Scientist: The target is the UPF0102 protein Psta_2264 from Planctomycetota: MAKRVNFPRRWWRTVRRWTASLLQPKSLGRRGEDAAALFLRARGYWIVARSYRTSLGEIDLVAVDGRTIVFVEVKTRVRSDHGQPFDAVHPDKQRRLTRLAAAYLKRHDLTRYASRFDIVSILWPGGRKQPLIEHLQHAFEARESRHTVG

The starting design is a 91-residue minibinder: SKKEKAKEALRSIMDEDSMTLEELKIIYENDPGLFIDFIEIVAVGLRLKPPGLSEKDERQLEEVKEITLKAMSEYPELKDFKERFKEKVKN

Structure prediction before any mutation:
Amino acid sequence: MAKRVNFPRRWWRTVRRWTASLLQPKSLGRRGEDAAALFLRARGYWIVARSYRTSLGEIDLVAVDGRTIVFVEVKTRVRSDHGQPFDAVHPDKQRRLTRLAAAYLKRHDLTRYASRFDIVSILWPGGRKQPLIEHLQHAFEARESRHTVG
Amino acid sequence: SKKEKAKEALRSIMDEDSMTLEELKIIYENDPGLFIDFIEIVAVGLRLKPPGLSEKDERQLEEVKEITLKAMSEYPELKDFKERFKEKVKN
Repeated sequence: MAKRVNFPRRWWRTVRRWTASLLQPKSLGRRGEDAAALFLRARGYWIVARSYRTSLGEIDLVAVDGRTIVFVEVKTRVRSDHGQPFDAVHPDKQRRLTRLAAAYLKRHDLTRYASRFDIVSILWPGGRKQPLIEHLQHAFEARESRHTVG
Repeated sequence: SKKEKAKEALRSIMDEDSMTLEELKIIYENDPGLFIDFIEIVAVGLRLKPPGLSEKDERQLEEVKEITLKAMSEYPELKDFKERFKEKVKN
């Protein structure tokens, strides 16, 4: 028996925007983003956007942790012989990500929820199938524009 | 192709602003990755509902939850995913 379940208009407005992104052509070869998404899903996160691009720039992943909106920067590395799995996000990029996140929250009607910025660092030693993944929660705070805009 | 069949079913959901169990099954059987992505979006939408929804809207969302769970119940390999969905959509 084929029963259609109708969606409430206000609810579907945001969900439809997320769903529409699934029908867009995806960039091939974003192995780091794929690995980060799998890692986060395994830890209970929900992925609502991948490679979110606007004229302001790109957010690598948008995830949800409970009721918190998590903007994720994915860092892909090949070498580890000097030991650091994480690179900091440059302050200019932090400011751009802050503006992107604010626009995202407004567009998706999510401003009432807490948000944060995380880094997921992916190390592919020698091109192995099994990367080393580290997740830094609360990697930086939101940054307002300064006298220098990058 | 199988992936195009899954996308066609998802487009039908988009065009009709509604879904059927059969559309969900077509998506899973032809592109399980697309199914997982869509169900995660539905789950987040159910958890992060806009305020001030009517009683009718709330009943419709309960139906969305029920048909989603029914679709996942068709596939034993989705048991863990289904349980995670149930936990995430609680308010």

What does the site look like?

Colleague: The target offers an N-terminal loop carrying Phe7, a helix bearing Trp11, Trp18 and Leu22, and strands presenting Trp46, Val48 and Val64. Several arginines accompany these hydrophobic surfaces. All structures and outcomes here are computed predictions, not experimental measurements.

Scientist: The first candidate is V64H, in binder helix 4, where valine packs against target Phe7. Is predicted binding up, down or flat?

Colleague: Flat. Histidine keeps that contact and adds target Val5, suggesting room for a larger side chain. The starting design remains the running best, and only swaps that improve on it are carried forward.

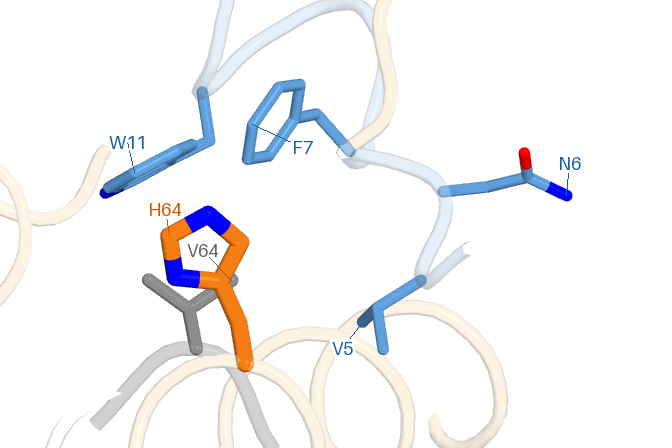
V64H beside target Val5, Asn6, Phe7 and Trp11, with the old side chain gray, the new orange and target residues blue. The close-ups each come from a single predicted structure, whose polar contacts are dashed; the text follows the consensus of the predictions, so the two can differ.

Scientist: In binder helix 1, Arg11 grazes target Leu23. Is R11Y harmful or helpful?

Colleague: Neither; it is predicted to be roughly neutral. Tyrosine rests against that leucine, but binder Leu10 loses target Leu22, perhaps cancelling the gain.

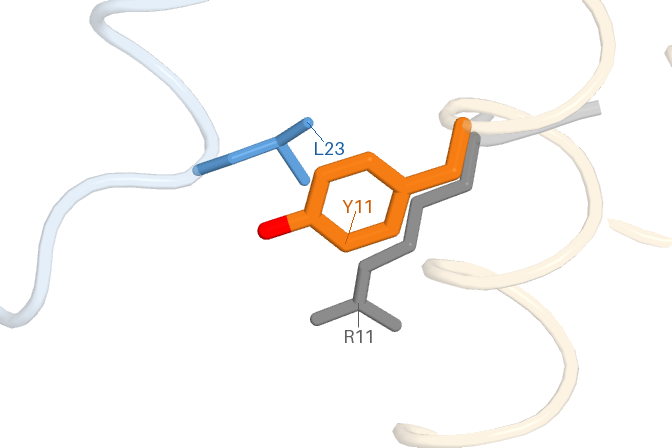
R11Y beside target Leu23.

Scientist: L21V and F81W change binder helices 2 and 5, at positions without steady target contacts. How does recognition respond?

Colleague: It looks essentially the same in the predictions. Binder Val64 picks up target Trp11, but neither new side chain engages the target consistently, which probably explains the result.

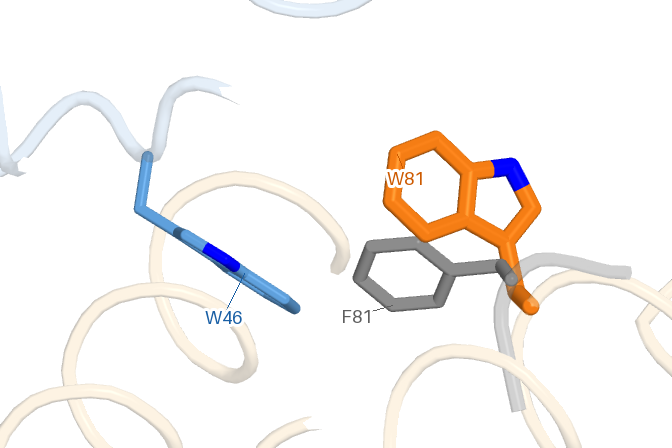
F81W with target Trp46.

Scientist: In binder helix 3, Phe38 touches target Thr19, while Glu40 packs against target Trp46 and Arg41, forming a salt bridge with the latter. Is F38S with E40D an improvement or a regression?

Colleague: Neither; it is modelled on par. Serine only brushes target Leu22, while aspartate keeps the salt bridge and tryptophan contact. The ring seems dispensable here, and a shorter acid adequate.

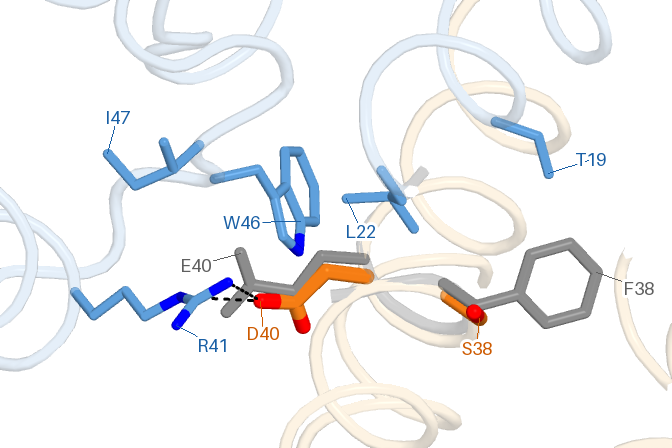
E40D and F38S with target Thr19, Leu22, Arg41, Trp46 and Ile47.

Scientist: Binder Arg47, ending helix 3, hydrogen-bonds to the backbone of target Gly66. It also lies against target Arg67, bonding to it through its own backbone. Does R47Q improve recognition?

Colleague: Yes, predicted recognition improves greatly, making this the running best. Glutamine keeps those contacts without placing a positive charge beside target Arg67, so relief of repulsion is the likely reason. Binder Asp37 also gains a salt bridge to target Arg50, and binder Lys88 a hydrogen bond to target Gly66.

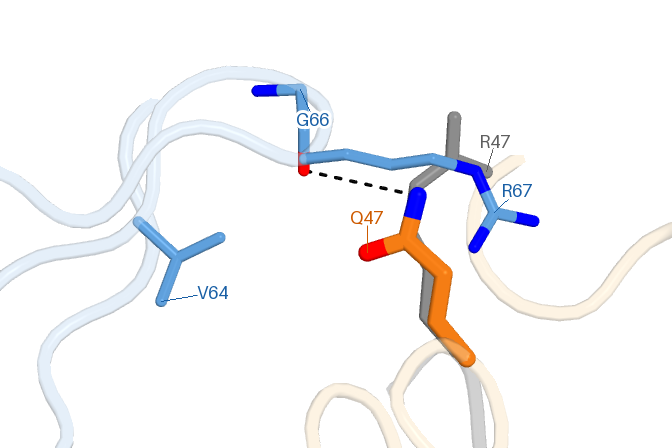
R47Q with target Val64, Gly66 and Arg67.

Scientist: Binder Met14, in helix 1, lies against target Arg16, Thr19 and Ala20. Does M14R give better affinity than the running best?

Colleague: No, about equal computed affinity. Arginine hydrogen-bonds to target Thr19 and the Arg16 backbone, but sitting near that residue's positive charge may offset the benefit.

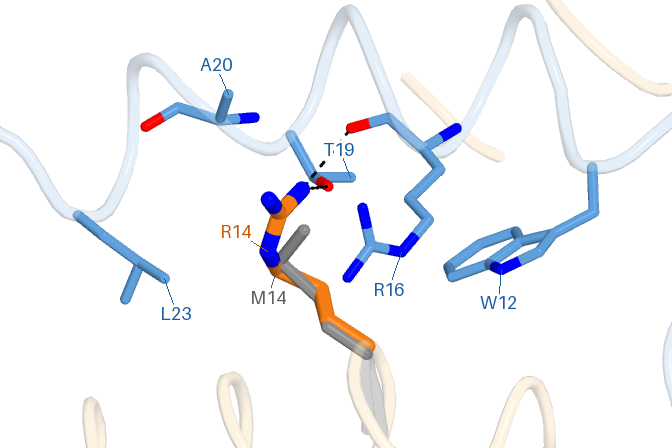
M14R with target Trp12, Arg16, Thr19, Ala20 and Leu23.

Scientist: M14W replaces the same methionine, together with R84Y in helix 5, where arginine touches target Trp46. Up, down or flat?

Colleague: Predicted binding is sharply down. Tryptophan reaches target Leu23 and tyrosine bonds to the backbone of target Gly44, yet binder helix 3 loses interactions with target Ile47, Arg50 and Arg67. The bulky rings may shift the fit, though neither can be blamed alone.

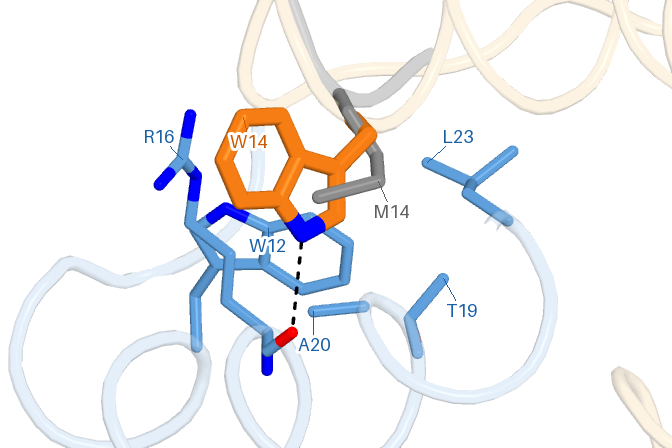
M14W with target Trp12, Arg16, Thr19, Ala20 and Leu23.

Scientist: Binder Gln47 bonds to target Gly66 and Arg67 and packs against the latter. Is Q47N harmful or helpful?

Colleague: Harmful, by prediction. Asparagine retains the hydrogen bonds but loses the packing, and binder Lys88 lets go of target Gly66. Neutrality apparently isn't everything: glutamine's extra methylene may supply useful reach.

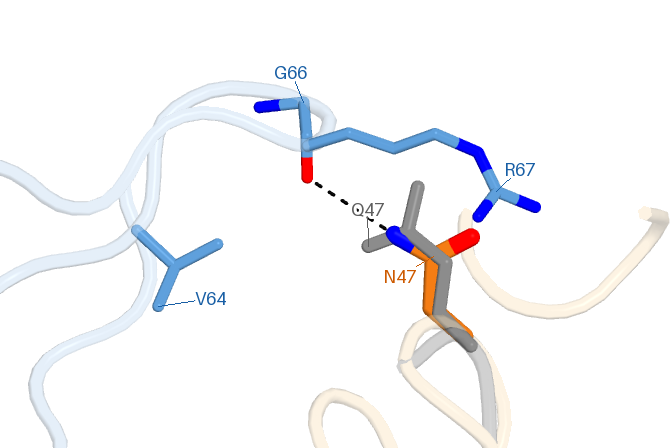
Q47N with target Val64, Gly66 and Arg67.

Scientist: Binder Asp15, in helix 1, skims target Arg16, and binder Arg84 rests on target Trp46. What do D15Y and R84P do to recognition?

Colleague: Modelled recognition suffers. Neither replacement holds a target contact, and the salt bridge to target Arg50 is among the losses elsewhere. Proline lacks a backbone amide hydrogen and may disturb helix 5, but its effect isn't isolated.

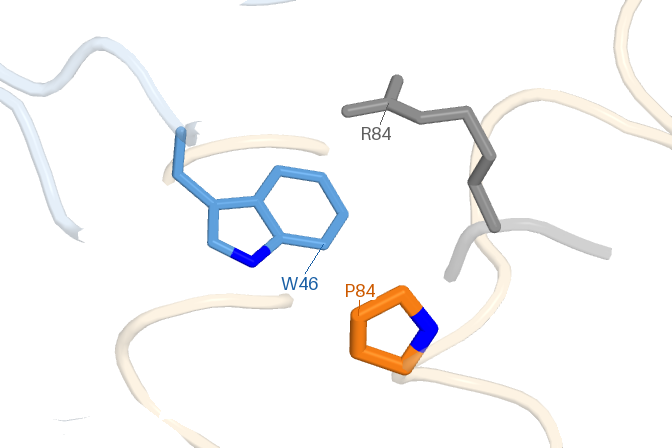
R84P with target Trp46, the old binder overlaid on the new pose.

Scientist: Binder Leu61, in helix 4, touches target Pro8 and Trp11; binder Lys88, in helix 5, meets target Trp46 and Gly66. Is L61F with K88S an improvement or a regression?

Colleague: A large predicted regression. Phenylalanine keeps both partners, while serine keeps the tryptophan but loses the bond to glycine. Binder Gln47 also stops packing against target Arg67. Crowding by the ring, serine's short reach, or both could be responsible.

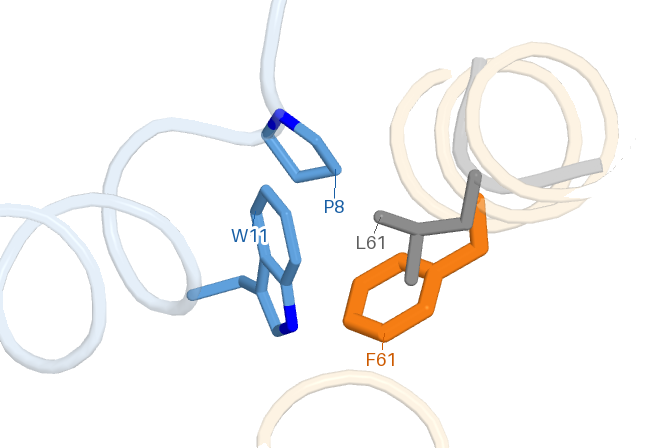
L61F with target Pro8 and Trp11.

Scientist: Binder Arg11 now rests on target Leu23. Binder Glu40 pairs with target Arg41 and bonds to the backbone of target Ile47. Does R11W with E40M improve recognition?

Colleague: No, predicted recognition worsens. Tryptophan keeps the leucine contact, and methionine packs against target Arg41, Trp46 and Ile47 without either polar interaction. Since aspartate is tolerated there, losing the acid is a plausible cause, although tryptophan may contribute.

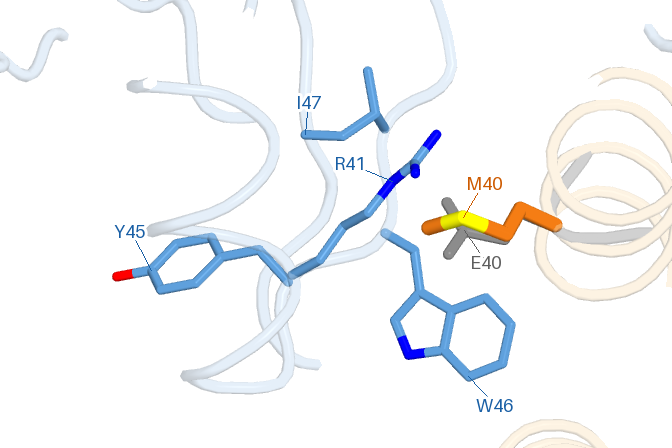
E40M with target Arg41, Tyr45, Trp46 and Ile47.

Scientist: Binder Leu10, in helix 1, nestles against target Thr19, Leu22 and Leu23. Does L10Q give better affinity?

Colleague: No, far poorer predicted affinity. Glutamine hardly reaches target Leu23, and neighbouring binder residues Lys7 and Met14 lose contacts too. A polar amide probably suits this largely hydrophobic patch poorly, loosening the helix's hold.

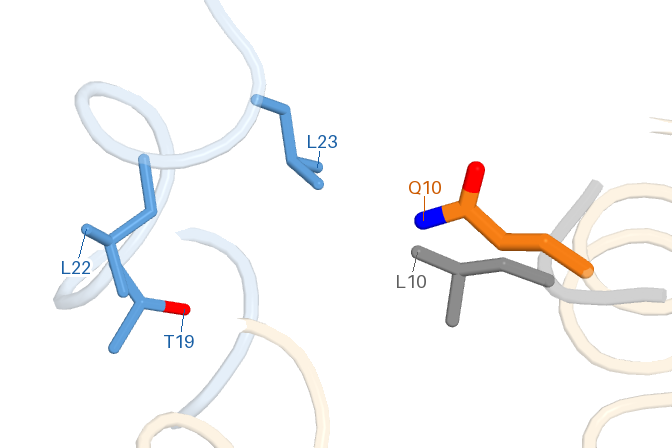
L10Q with target Thr19, Leu22 and Leu23.

Scientist: Binder Glu23, in helix 2, forms a salt bridge with target Arg4. With E23D, is binding up, down or flat?

Colleague: Flat, as computed. The shorter acid scarcely meets that arginine, and binder Glu16 and Ser18 each lose an interaction with it. The bridge seems to contribute little.

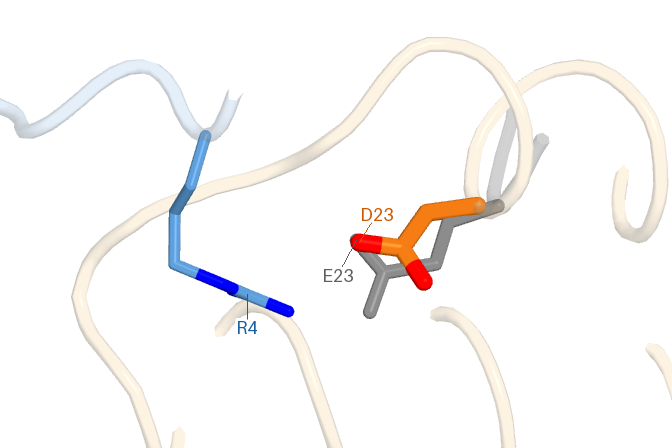
E23D with target Arg4.

Scientist: Binder Val44, in helix 3, sits among target Trp18, Trp46, Val48 and Val64. Is V44F harmful or helpful?

Colleague: Very harmful in the predictions. The ring reaches target Ile69 and Leu110 but leaves target Trp46, while binder Ile41, Leu48 and Lys88 each lose a contact. It is probably too large for the pocket and displaces its neighbours.

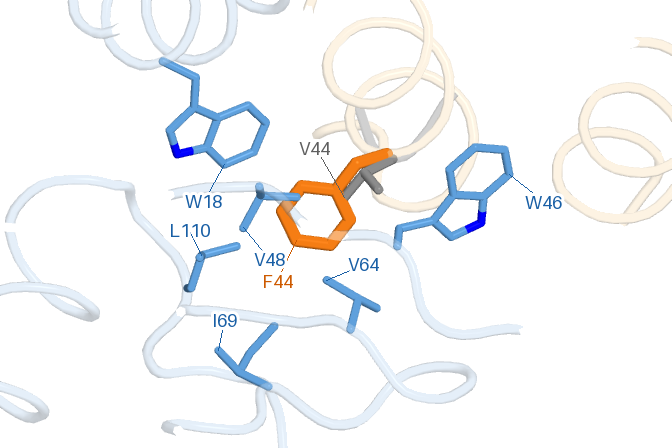
V44F with target Trp18, Trp46, Val48, Val64, Ile69 and Leu110.

Scientist: Binder Asp37, also in helix 3, touches target Leu22 and forms salt bridges with target Arg41 and Arg50. Does D37Y improve recognition?

Colleague: No; predicted recognition is essentially unaffected. Tyrosine gives up both bridges but lies against target Leu22 and Arg41, so packing may compensate for the lost charge pairing.

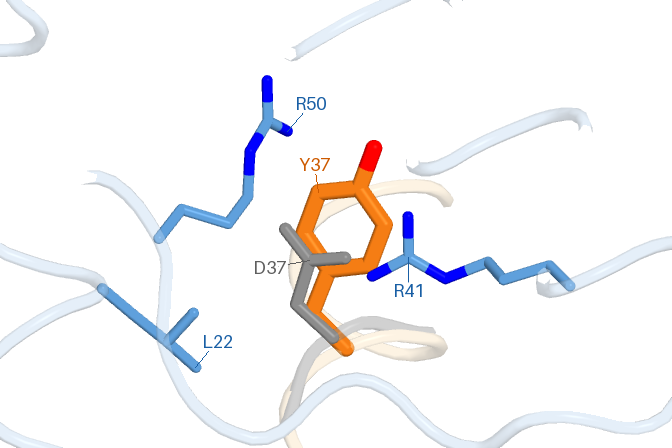
D37Y with target Leu22, Arg41 and Arg50.

Scientist: Binder Lys7, in helix 1, touches target Leu23. Binder Lys88 touches target Trp46 and bonds to target Gly66. Is K7R with K88Y an improvement or a regression?

Colleague: A predicted improvement, and both swaps join R47Q in the running best. Arginine adds a hydrogen bond to the backbone of target Leu23. Tyrosine preserves lysine's interactions and also packs against target Gly66, while binder Gln47 gains a bond to target Arg67. Either swap could be tightening the fit, so neither gets sole credit.

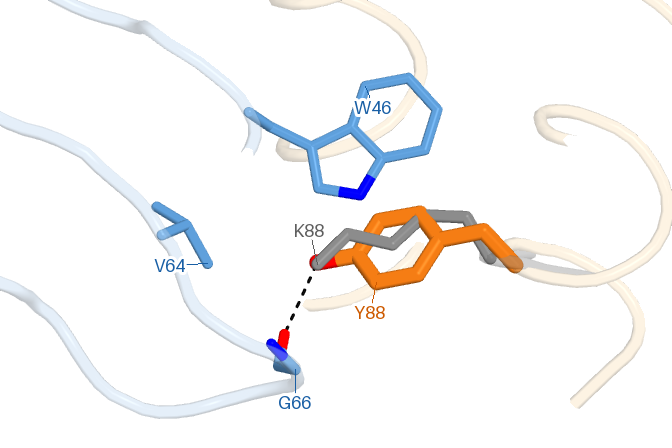
K88Y with target Trp46, Val64 and Gly66.

Scientist: In the binder loop after helix 3, Pro50 contacts target Arg10 and Trp11, and Gly52 just brushes that arginine. Does P50W with G52D give better affinity?

Colleague: No, expected affinity is about equal. Tryptophan meets target Trp11, Thr14 and Arg112, and aspartate forms a salt bridge with target Arg10. Binder Lys49 also approaches target Arg67, where repulsion might cancel the gains.

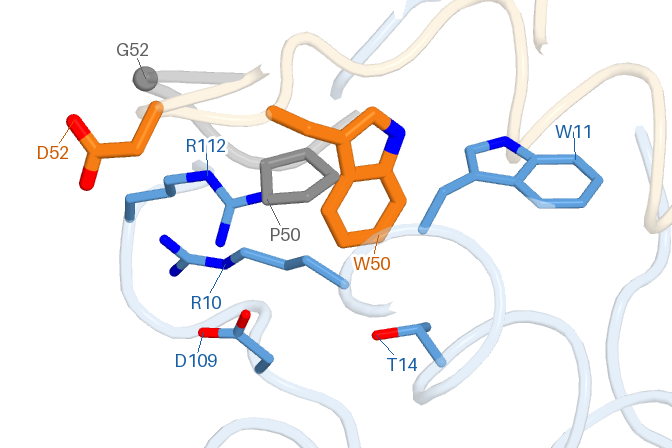
P50W and G52D with target Arg10, Trp11, Thr14, Asp109 and Arg112.

Scientist: Binder Glu23 pairs with target Arg4, and binder Glu63, in helix 4, touches target Val5. How do E23F and E63F affect recognition?

Colleague: Predicted recognition looks much the same. Binder Phe63 keeps the valine contact, while Phe23 only grazes the arginine. Binder Glu16 takes over the salt bridge, though E23D already suggests it is dispensable.

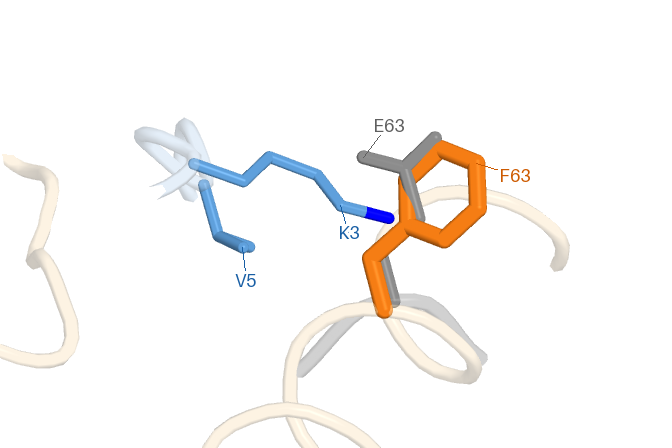
E63F with target Lys3 and Val5.

Scientist: Which design comes out best overall?

Colleague: The one carrying K7R, R47Q and K88Y. Its interface is confidently modelled, and it is predicted to bind far better than the start: SKKEKAREALRSIMDEDSMTLEELKIIYENDPGLFIDFIEIVAVGLQLKPPGLSEKDERQLEEVKEITLKAMSEYPELKDFKERFKEYVKN

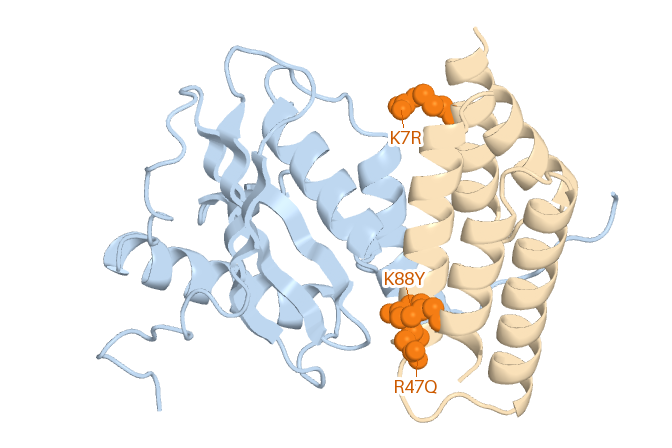
The final complex, with the target pale blue, the binder pale orange and the changed side chains as orange spheres.

Scientist: So what does this target want from a binder?

Colleague: The predictions favor well-fitted hydrophobic side chains: leucine at binder position 10 against the target helix, and compact valine at 44 beside target Trp18 and Trp46. At binder position 47 they favor glutamine, uncharged yet long enough to pack against target Arg67. Binder Arg7 and Tyr88 are favored as a pair, each combining packing with a bond to the target backbone. More tentatively, keep an acid at binder position 40, facing target Arg41. Binder Asp17 and Met19 make backbone bonds to the target's N-terminal loop, but their importance is untested.

The predictions argue against a polar amide at binder position 10, a large ring at 44, and a positive charge or shorter amide at 47. They also disfavor M14W with R84Y, D15Y with R84P, and L61F with K88S. The salt bridges at binder positions 23 and 37 look replaceable, and a new contact should always be weighed against what its neighbours lose.